How does a binder grip a surface where greasy and charged side chains sit side by side? This site, on a DUF2283 domain-containing protein from unclassified Methanosarcinaceae, is made mostly of strands that mix valine and isoleucine with lysine and arginine. A nanobody must cover nonpolar patches while accommodating the charges beside them.

Target sequence: MKSIELAPDSINYDLECDCLSVQFIDGKYEFSKEIGSVILDFGTELDGDTLVPLGFEIIDASTVFGCKKSSLTKNFLREMSIRLKISDKIVLSIQLMTLVRNQKLEKSVNAIGVNSSNIPGIDLGFNASGIGSVTA

Starting nanobody: QVQLQESGGGLVQAGGSLRLSCAASGSISSFSSMGWYRQAPGKEREFVAAITSVGYAAYADSVKGRFTISRDNAKNTVYLQMNSLKPEDTAVYYCAVDFFDEDFTEYWGQGTQVTVSS

Here is the predicted structure of the unmutated complex.
Amino acid sequence: MKSIELAPDSINYDLECDCLSVQFIDGKYEFSKEIGSVILDFGTELDGDTLVPLGFEIIDASTVFGCKKSSLTKNFLREMSIRLKISDKIVLSIQLMTLVRNQKLEKSVNAIGVNSSNIPGIDLGFNASGIGSVTA
Amino acid sequence: QVQLQESGGGLVQAGGSLRLSCAASGSISSFSSMGWYRQAPGKEREFVAAITSVGYAAYADSVKGRFTISRDNAKNTVYLQMNSLKPEDTAVYYCAVDFFDEDFTEYWGQGTQVTVSS
């Protein structure tokens, strides 16, 4: 499994539409695959022709994670871990840690789907920490 | 540390039905998916269906509308109801459990033969 550290600005939450989005890499978008409550985006790297996951979106994210909308904002969201494995199936786990009354609250979304688009084998982890660090 | 026992395979005529069962022994958490794969002679193993502990199910296109997966979390058992069977469904069917842990740990059963005669 290859693990990649994401910058905090790769994670965006739109409070008004309750939409969480995460960008893994810049690329030319080709298609999306809905896997459970997660919309996973695929495409090719800007200088390549290899099909890779570009990122994901979750609509109604507070409902999907079972938390307050504020918990997904950078005021409280602190960490996110994403695990994606693609073979004959697509297995996805998204874990986040947020603060509620200065105590850690962990939430996760797990999904499995069919690899009907014959995406080449992928085994990746993505981690983001320090998302809502207090600025000096 | 998870052992899987398939049952329900056999010989059936085209258009018929079978119900496969797979019981898991050992520790299964709510963070798992149970499912079925199949492998016909001379072919690669292919995904058939899977279901999470909360009931979200996914199906291969070749079986949608004909197969139904279900899960009894209290019994750690997954079922595959196979209707309108075709000779192309002939294969060894494997039960699998996938954990949503850091390594996506997976366990496999030994398989059960399904043969669909024309």

All structures and binding outcomes here are computational estimates, and none has been measured. Numbering runs sequentially along each chain, without an antibody scheme. Substitutions are always in the nanobody and are made on the current lead, initially the starting design.

## Round 1: Positions 50 and 104

Ala50 in CDR2 rests against target Ile112, while Phe104 in CDR3 covers target Arg83 to Lys85 and Val91 to Ser93. Is Ala50→Phe/Phe104→Ile a predicted improvement?

Result: No, it's a step backward. No reliable complex emerges. Crowding at 50 or lost coverage at 104 could be responsible.

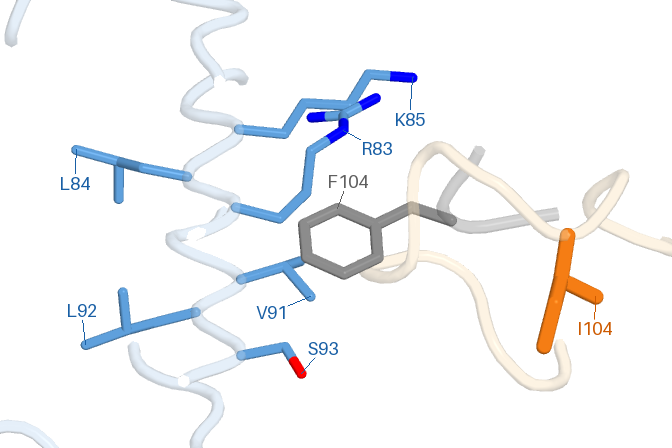
Phe104→Ile overlaid on the lead near target Arg83 and Val91, with the old side chain gray, the new one orange and target residues blue. The close-ups each come from a single predicted structure, whose polar contacts are dashed; the discussion ignores those that don't recur across predictions.

## Round 2: Positions 33 and 56

Ser33 in CDR1 touches target Ile112, and Tyr56 in CDR2 lies against target Gly36, hydrogen-bonding to its backbone. Does Ser33→Asn/Tyr56→His raise, lower or preserve predicted binding?

Result: It lowers it, leaving the docking uncertain. Histidine may not reach the backbone, or asparagine may fit poorly beside isoleucine; the pair cannot tell us which.

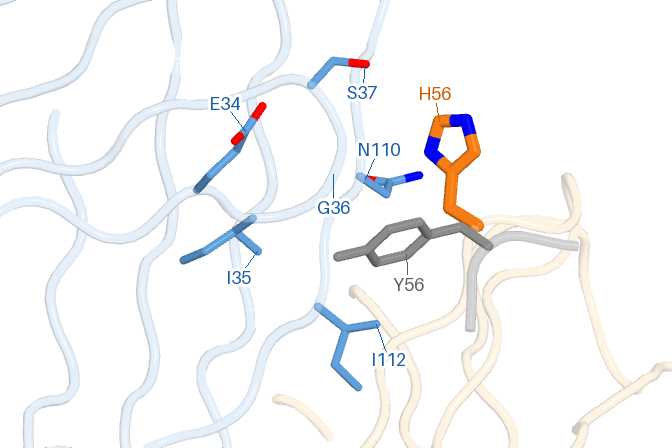
Tyr56→His near target Ile35, Gly36 and Ser37.

## Round 3: Position 33

Ser33→Tyr alone puts a large ring where serine meets target Ile112. How does modelled binding change?

Result: It erodes, and the nanobody finds no convincing placement. The space beside Ile112 is probably too tight here for a ring.

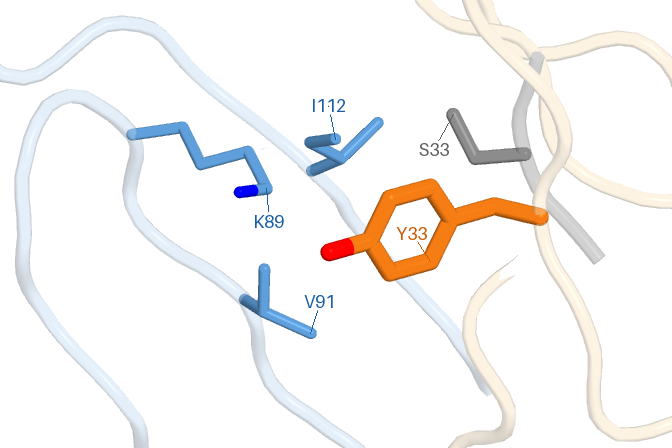
Ser33→Tyr with target Lys89, Val91 and Ile112.

## Round 4: Position 58

Ala58 in CDR2 only grazes target Ile112 and Gly113. Is Ala58→Gln expected to improve on the current lead?

Result: No, it does worse, with no dependable binding geometry. A longer, polar side chain may be hard to fit so near the target strand.

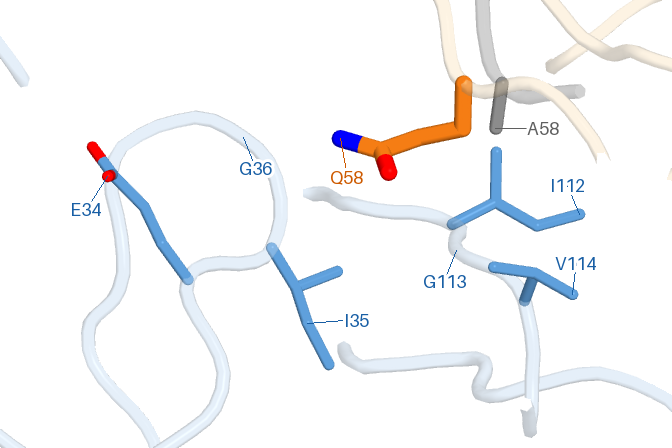
Ala58→Gln beside target Ile112, Gly113 and Val114.

## Round 5: Position 104

Consider Phe104→Leu, which swaps the ring spanning target Arg83 to Lys85 and Val91 to Ser93 for a branched chain. Does predicted binding rise, fall or hold?

Result: It falls, and the complex becomes uncertain. Hydrophobicity alone seems insufficient: a broad, flat ring probably bridges the two strands better than leucine or isoleucine.

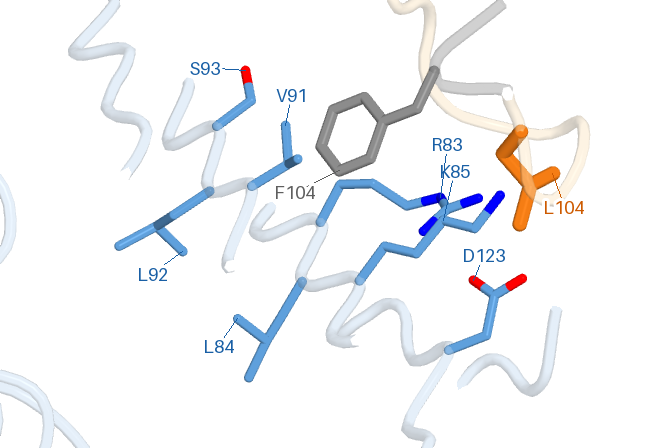
Phe104→Leu overlaid on the lead near target Arg83, Lys85 and Val91.

## Round 6: Position 31

Phe31 in CDR1 brushes target Ser108 and Asn110. What does Phe31→Ile do to computed binding?

Result: It boosts it, and Ile31 joins the lead. Isoleucine keeps only a faint touch on Asn110, so the contacts don't explain the gain. Perhaps this polar edge has little use for a ring.

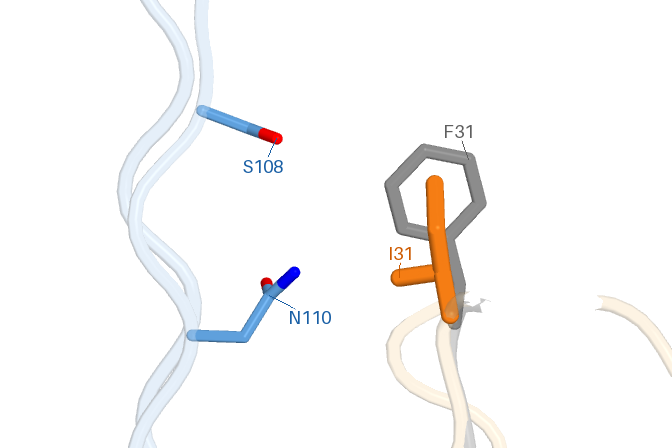
Phe31→Ile near target Ser108 and Asn110.

## Round 7: Position 98

Asp98 in CDR3 forms a salt bridge with target Lys89. Is Asp98→Ile a predicted improvement?

Result: Yes, a large one, and it is carried forward. Isoleucine packs against Lys89. Framework Phe47 gains contact with target Ile112, while framework Tyr37 loses its hydrogen bond to Lys89.

Lysine has a hydrocarbon stem beneath its charged tip. Covering that stem may be worth more here than a salt bridge, which requires stripping water from a carboxylate.

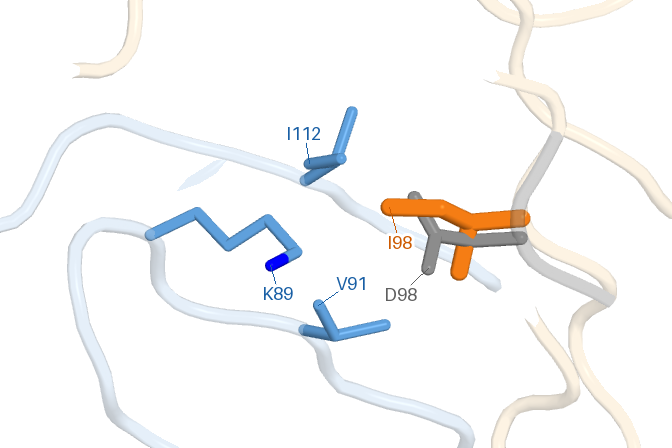
Asp98→Ile with target Lys89, Val91 and Ile112.

## Round 8: Position 100

Phe100 in CDR3 sits on target Val91, Asn110 and Ala111. Does Phe100→Tyr raise, lower or preserve modelled binding?

Result: It lowers it. Tyrosine keeps those contacts and adds target Leu92 and Ser93. Elsewhere, Tyr37 regains its bond to Lys89, Ala58 and Glu102 meet target Gly113 and Met1 respectively, and Phe47 leaves Ile112. The wider footprint doesn't explain the decline, though burying a hydroxyl may be costly.

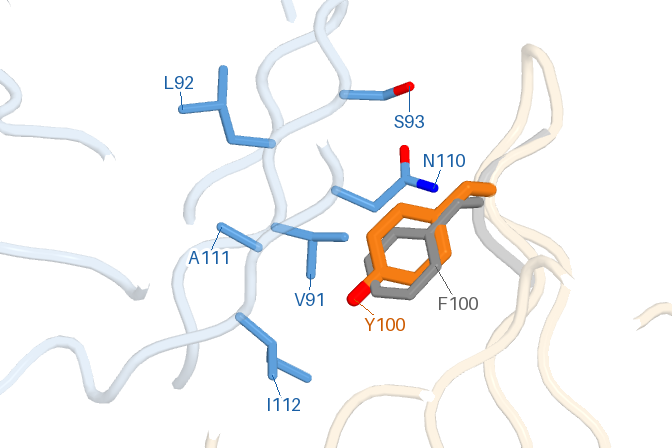
Phe100→Tyr among target Val91, Ser93 and Asn110.

## Round 9: Position 101

Asp101 in CDR3 has no consistent contact with the target. How does Asp101→Tyr change predicted binding?

Result: It erodes it sharply, and no credible complex forms. Contacts offer no explanation, but aspartate often stabilizes turns and may shape the loop carrying Phe100 and Phe104.

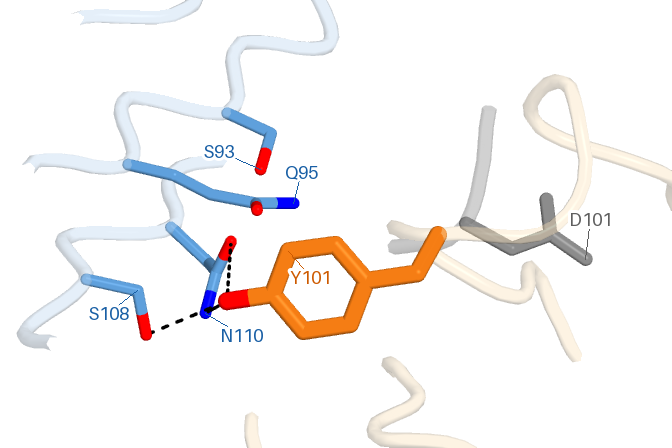
Asp101→Tyr near target Ser93, Gln95 and Asn110.

## Round 10: Position 101

Asp101→Arg reverses the charge of the same noncontacting residue. Is it expected to beat the current lead?

Result: No, it's a long step backward, again without a trustworthy placement. Since neutral and positive replacements both suffer, losing aspartate is the likelier common cause.

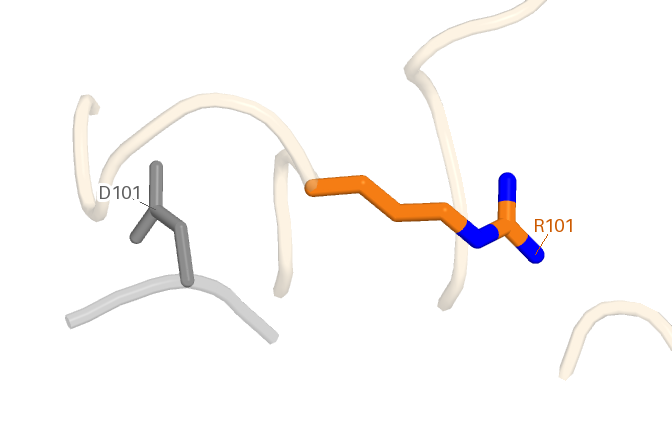
Asp101→Arg overlaid on the lead, with no target residue near enough to draw.

## Round 11: Positions 100 and 101

Consider Phe100→Gly/Asp101→Val, removing the ring on target Val91, Asn110 and Ala111 along with the neighboring aspartate. Does computed binding rise, fall or hold?

Result: It falls steeply, with the docking unresolved. Glycine gives up packing and valine may distort the loop, but their effects cannot be separated.

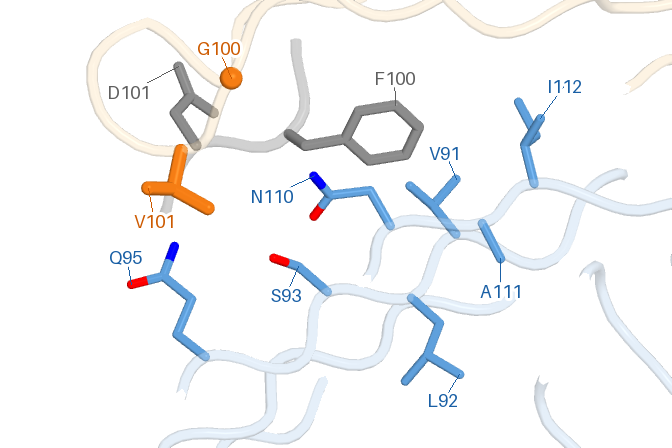
Phe100→Gly/Asp101→Val overlaid on the lead near target Val91, Asn110 and Ala111.

## Round 12: Positions 98 and 104

Ile98 leans on target Lys89, and Phe104 spans the strands bearing target Arg83 and Val91. What does Ile98→Thr/Phe104→Glu do to predicted binding?

Result: It weakens it greatly, leaving no reliable complex. Both substitutions trade nonpolar surface for polar groups, and either could be responsible. Nearby target Arg83 and Lys85 are apparently not enough to make this glutamate-bearing variant work.

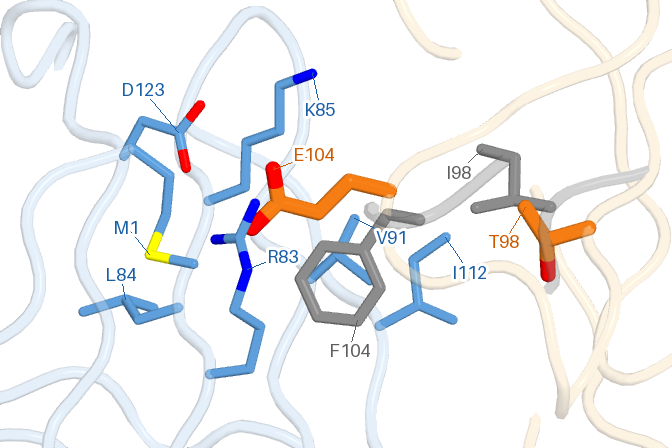
Ile98→Thr/Phe104→Glu overlaid on the lead near target Arg83, Lys85 and Val91.

## Round 13: Position 33

Ser33→Ala removes the hydroxyl from the residue touching target Ile112. Is that a modelled improvement?

Result: No, it's on par, so Ser33 stays. Alanine still touches Ile112, and the Tyr37, Phe47, Ala58 and Glu102 contacts shift as in round 8. Small size seems to matter more than the hydroxyl, consistent with the asparagine and tyrosine variants.

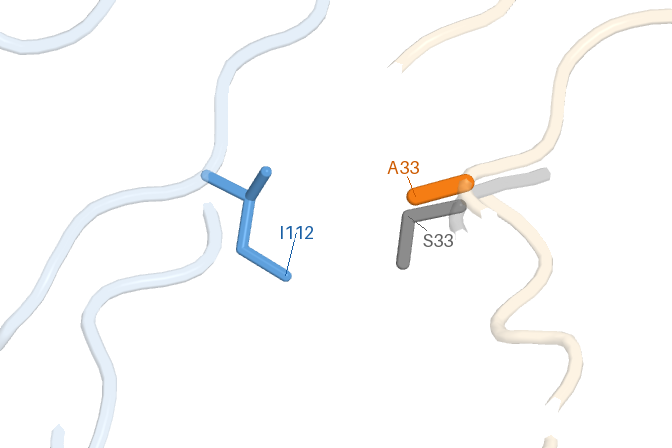
Ser33→Ala against target Ile112.

## Round 14: Position 106

In the current lead, Glu106 in CDR3 makes a salt bridge with target Lys89. Does Glu106→Thr raise, lower or preserve predicted binding?

Result: It lowers it severely, and the nanobody's placement becomes doubtful. Threonine is short and neutral. With Asp98 gone, Glu106 probably supplies the countercharge that the lysine's tip needs.

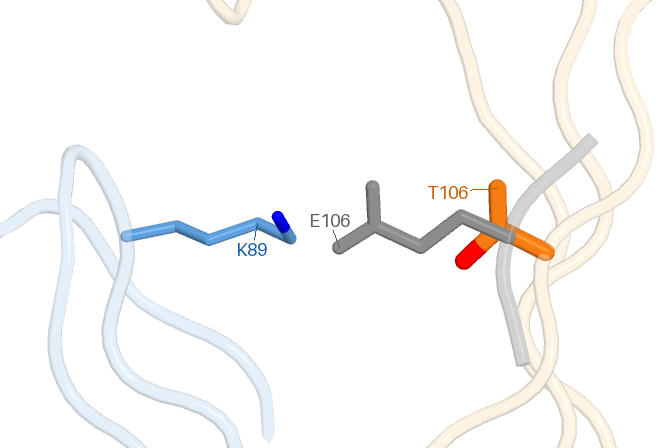
Glu106→Thr beside target Lys89.

## Round 15: Positions 31 and 50

Ile31 now makes no steady target contact, while Ala50 rests on target Ile112. How does Ile31→Ser/Ala50→Met change expected binding?

Result: It boosts it, and both are carried forward. Ser31 grazes target Asn110, and Met50 packs against Ile112 as Phe47 loses that contact. Tyr37 trades its packing on Lys89 for hydrogen bonds to target Asp88 and Lys89, and Glu102 reaches target Met1.

Flexible methionine may mold around Ile112 where rigid phenylalanine might not, and serine may suit the polar edge. Neither is tested alone, so the credit belongs to the pair.

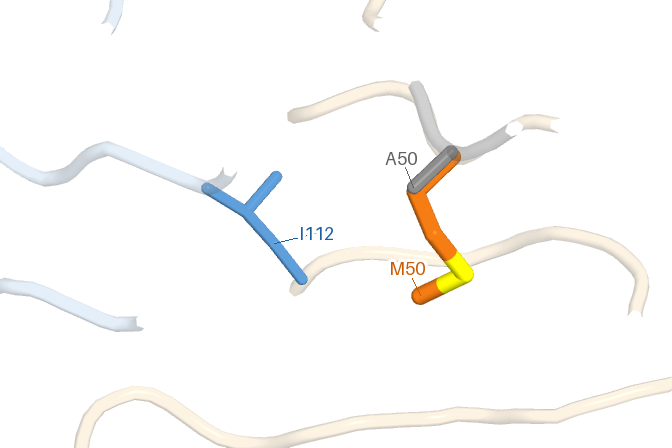
Ala50→Met against target Ile112.

## Round 16: Position 100

Phe100→Arg puts a positive charge where the ring meets target Val91, Asn110 and Ala111. Is it a predicted improvement?

Result: No, it's a major setback, with no convincing complex. Together with the tyrosine and glycine variants, this suggests that the patch prefers a bulky, wholly nonpolar side chain.

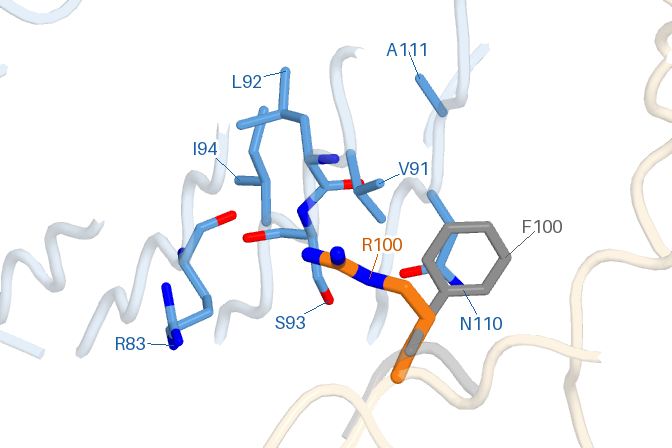
Phe100→Arg overlaid on the lead near target Val91, Asn110 and Ala111.

## What this target wants

The best design comes from round 15 and differs from the start by Phe31→Ser/Ala50→Met/Asp98→Ile. It is predicted to bind far better, with a confidently modelled interface.

Final nanobody: QVQLQESGGGLVQAGGSLRLSCAASGSISSSSSMGWYRQAPGKEREFVAMITSVGYAAYADSVKGRFTISRDNAKNTVYLQMNSLKPEDTAVYYCAVIFFDEDFTEYWGQGTQVTVSS

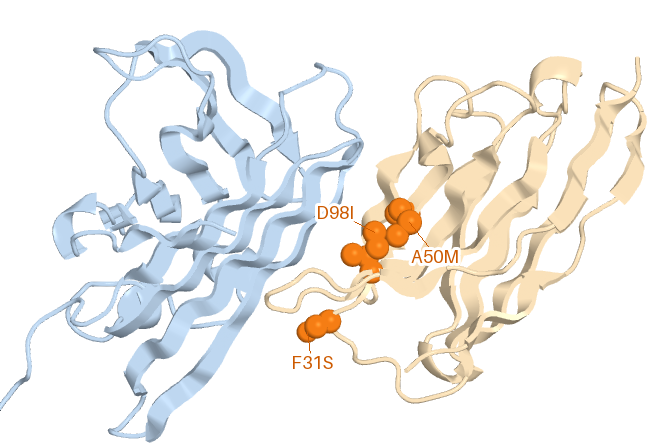
The final complex, with the target pale blue, the nanobody pale orange and the substituted side chains as orange spheres.

The predictions favor two phenylalanines in CDR3: Phe100 over target Val91, Asn110 and Ala111, and Phe104 across the Arg83 and Val91 strands. Around target Lys89 they favor a division of labor, with nonpolar Ile98 packing against it, acidic Glu106 pairing with its charge and Tyr37 adding a hydrogen bond.

Near target Ile112, they favor small residues at 33 and 58 and accommodate methionine at 50, at least alongside Ser31. Phe47 on target Val114 and Lys89, Tyr56 on target Gly36, and Glu102's backbone bond to target Arg83 complete the interface, though none is tested alone.

The models argue against shrinking either CDR3 ring or making it polar, adding bulk at 33 or 58, and removing the charge at 106. They also favor keeping Asp101, which appears to matter even without a steady hold on the target.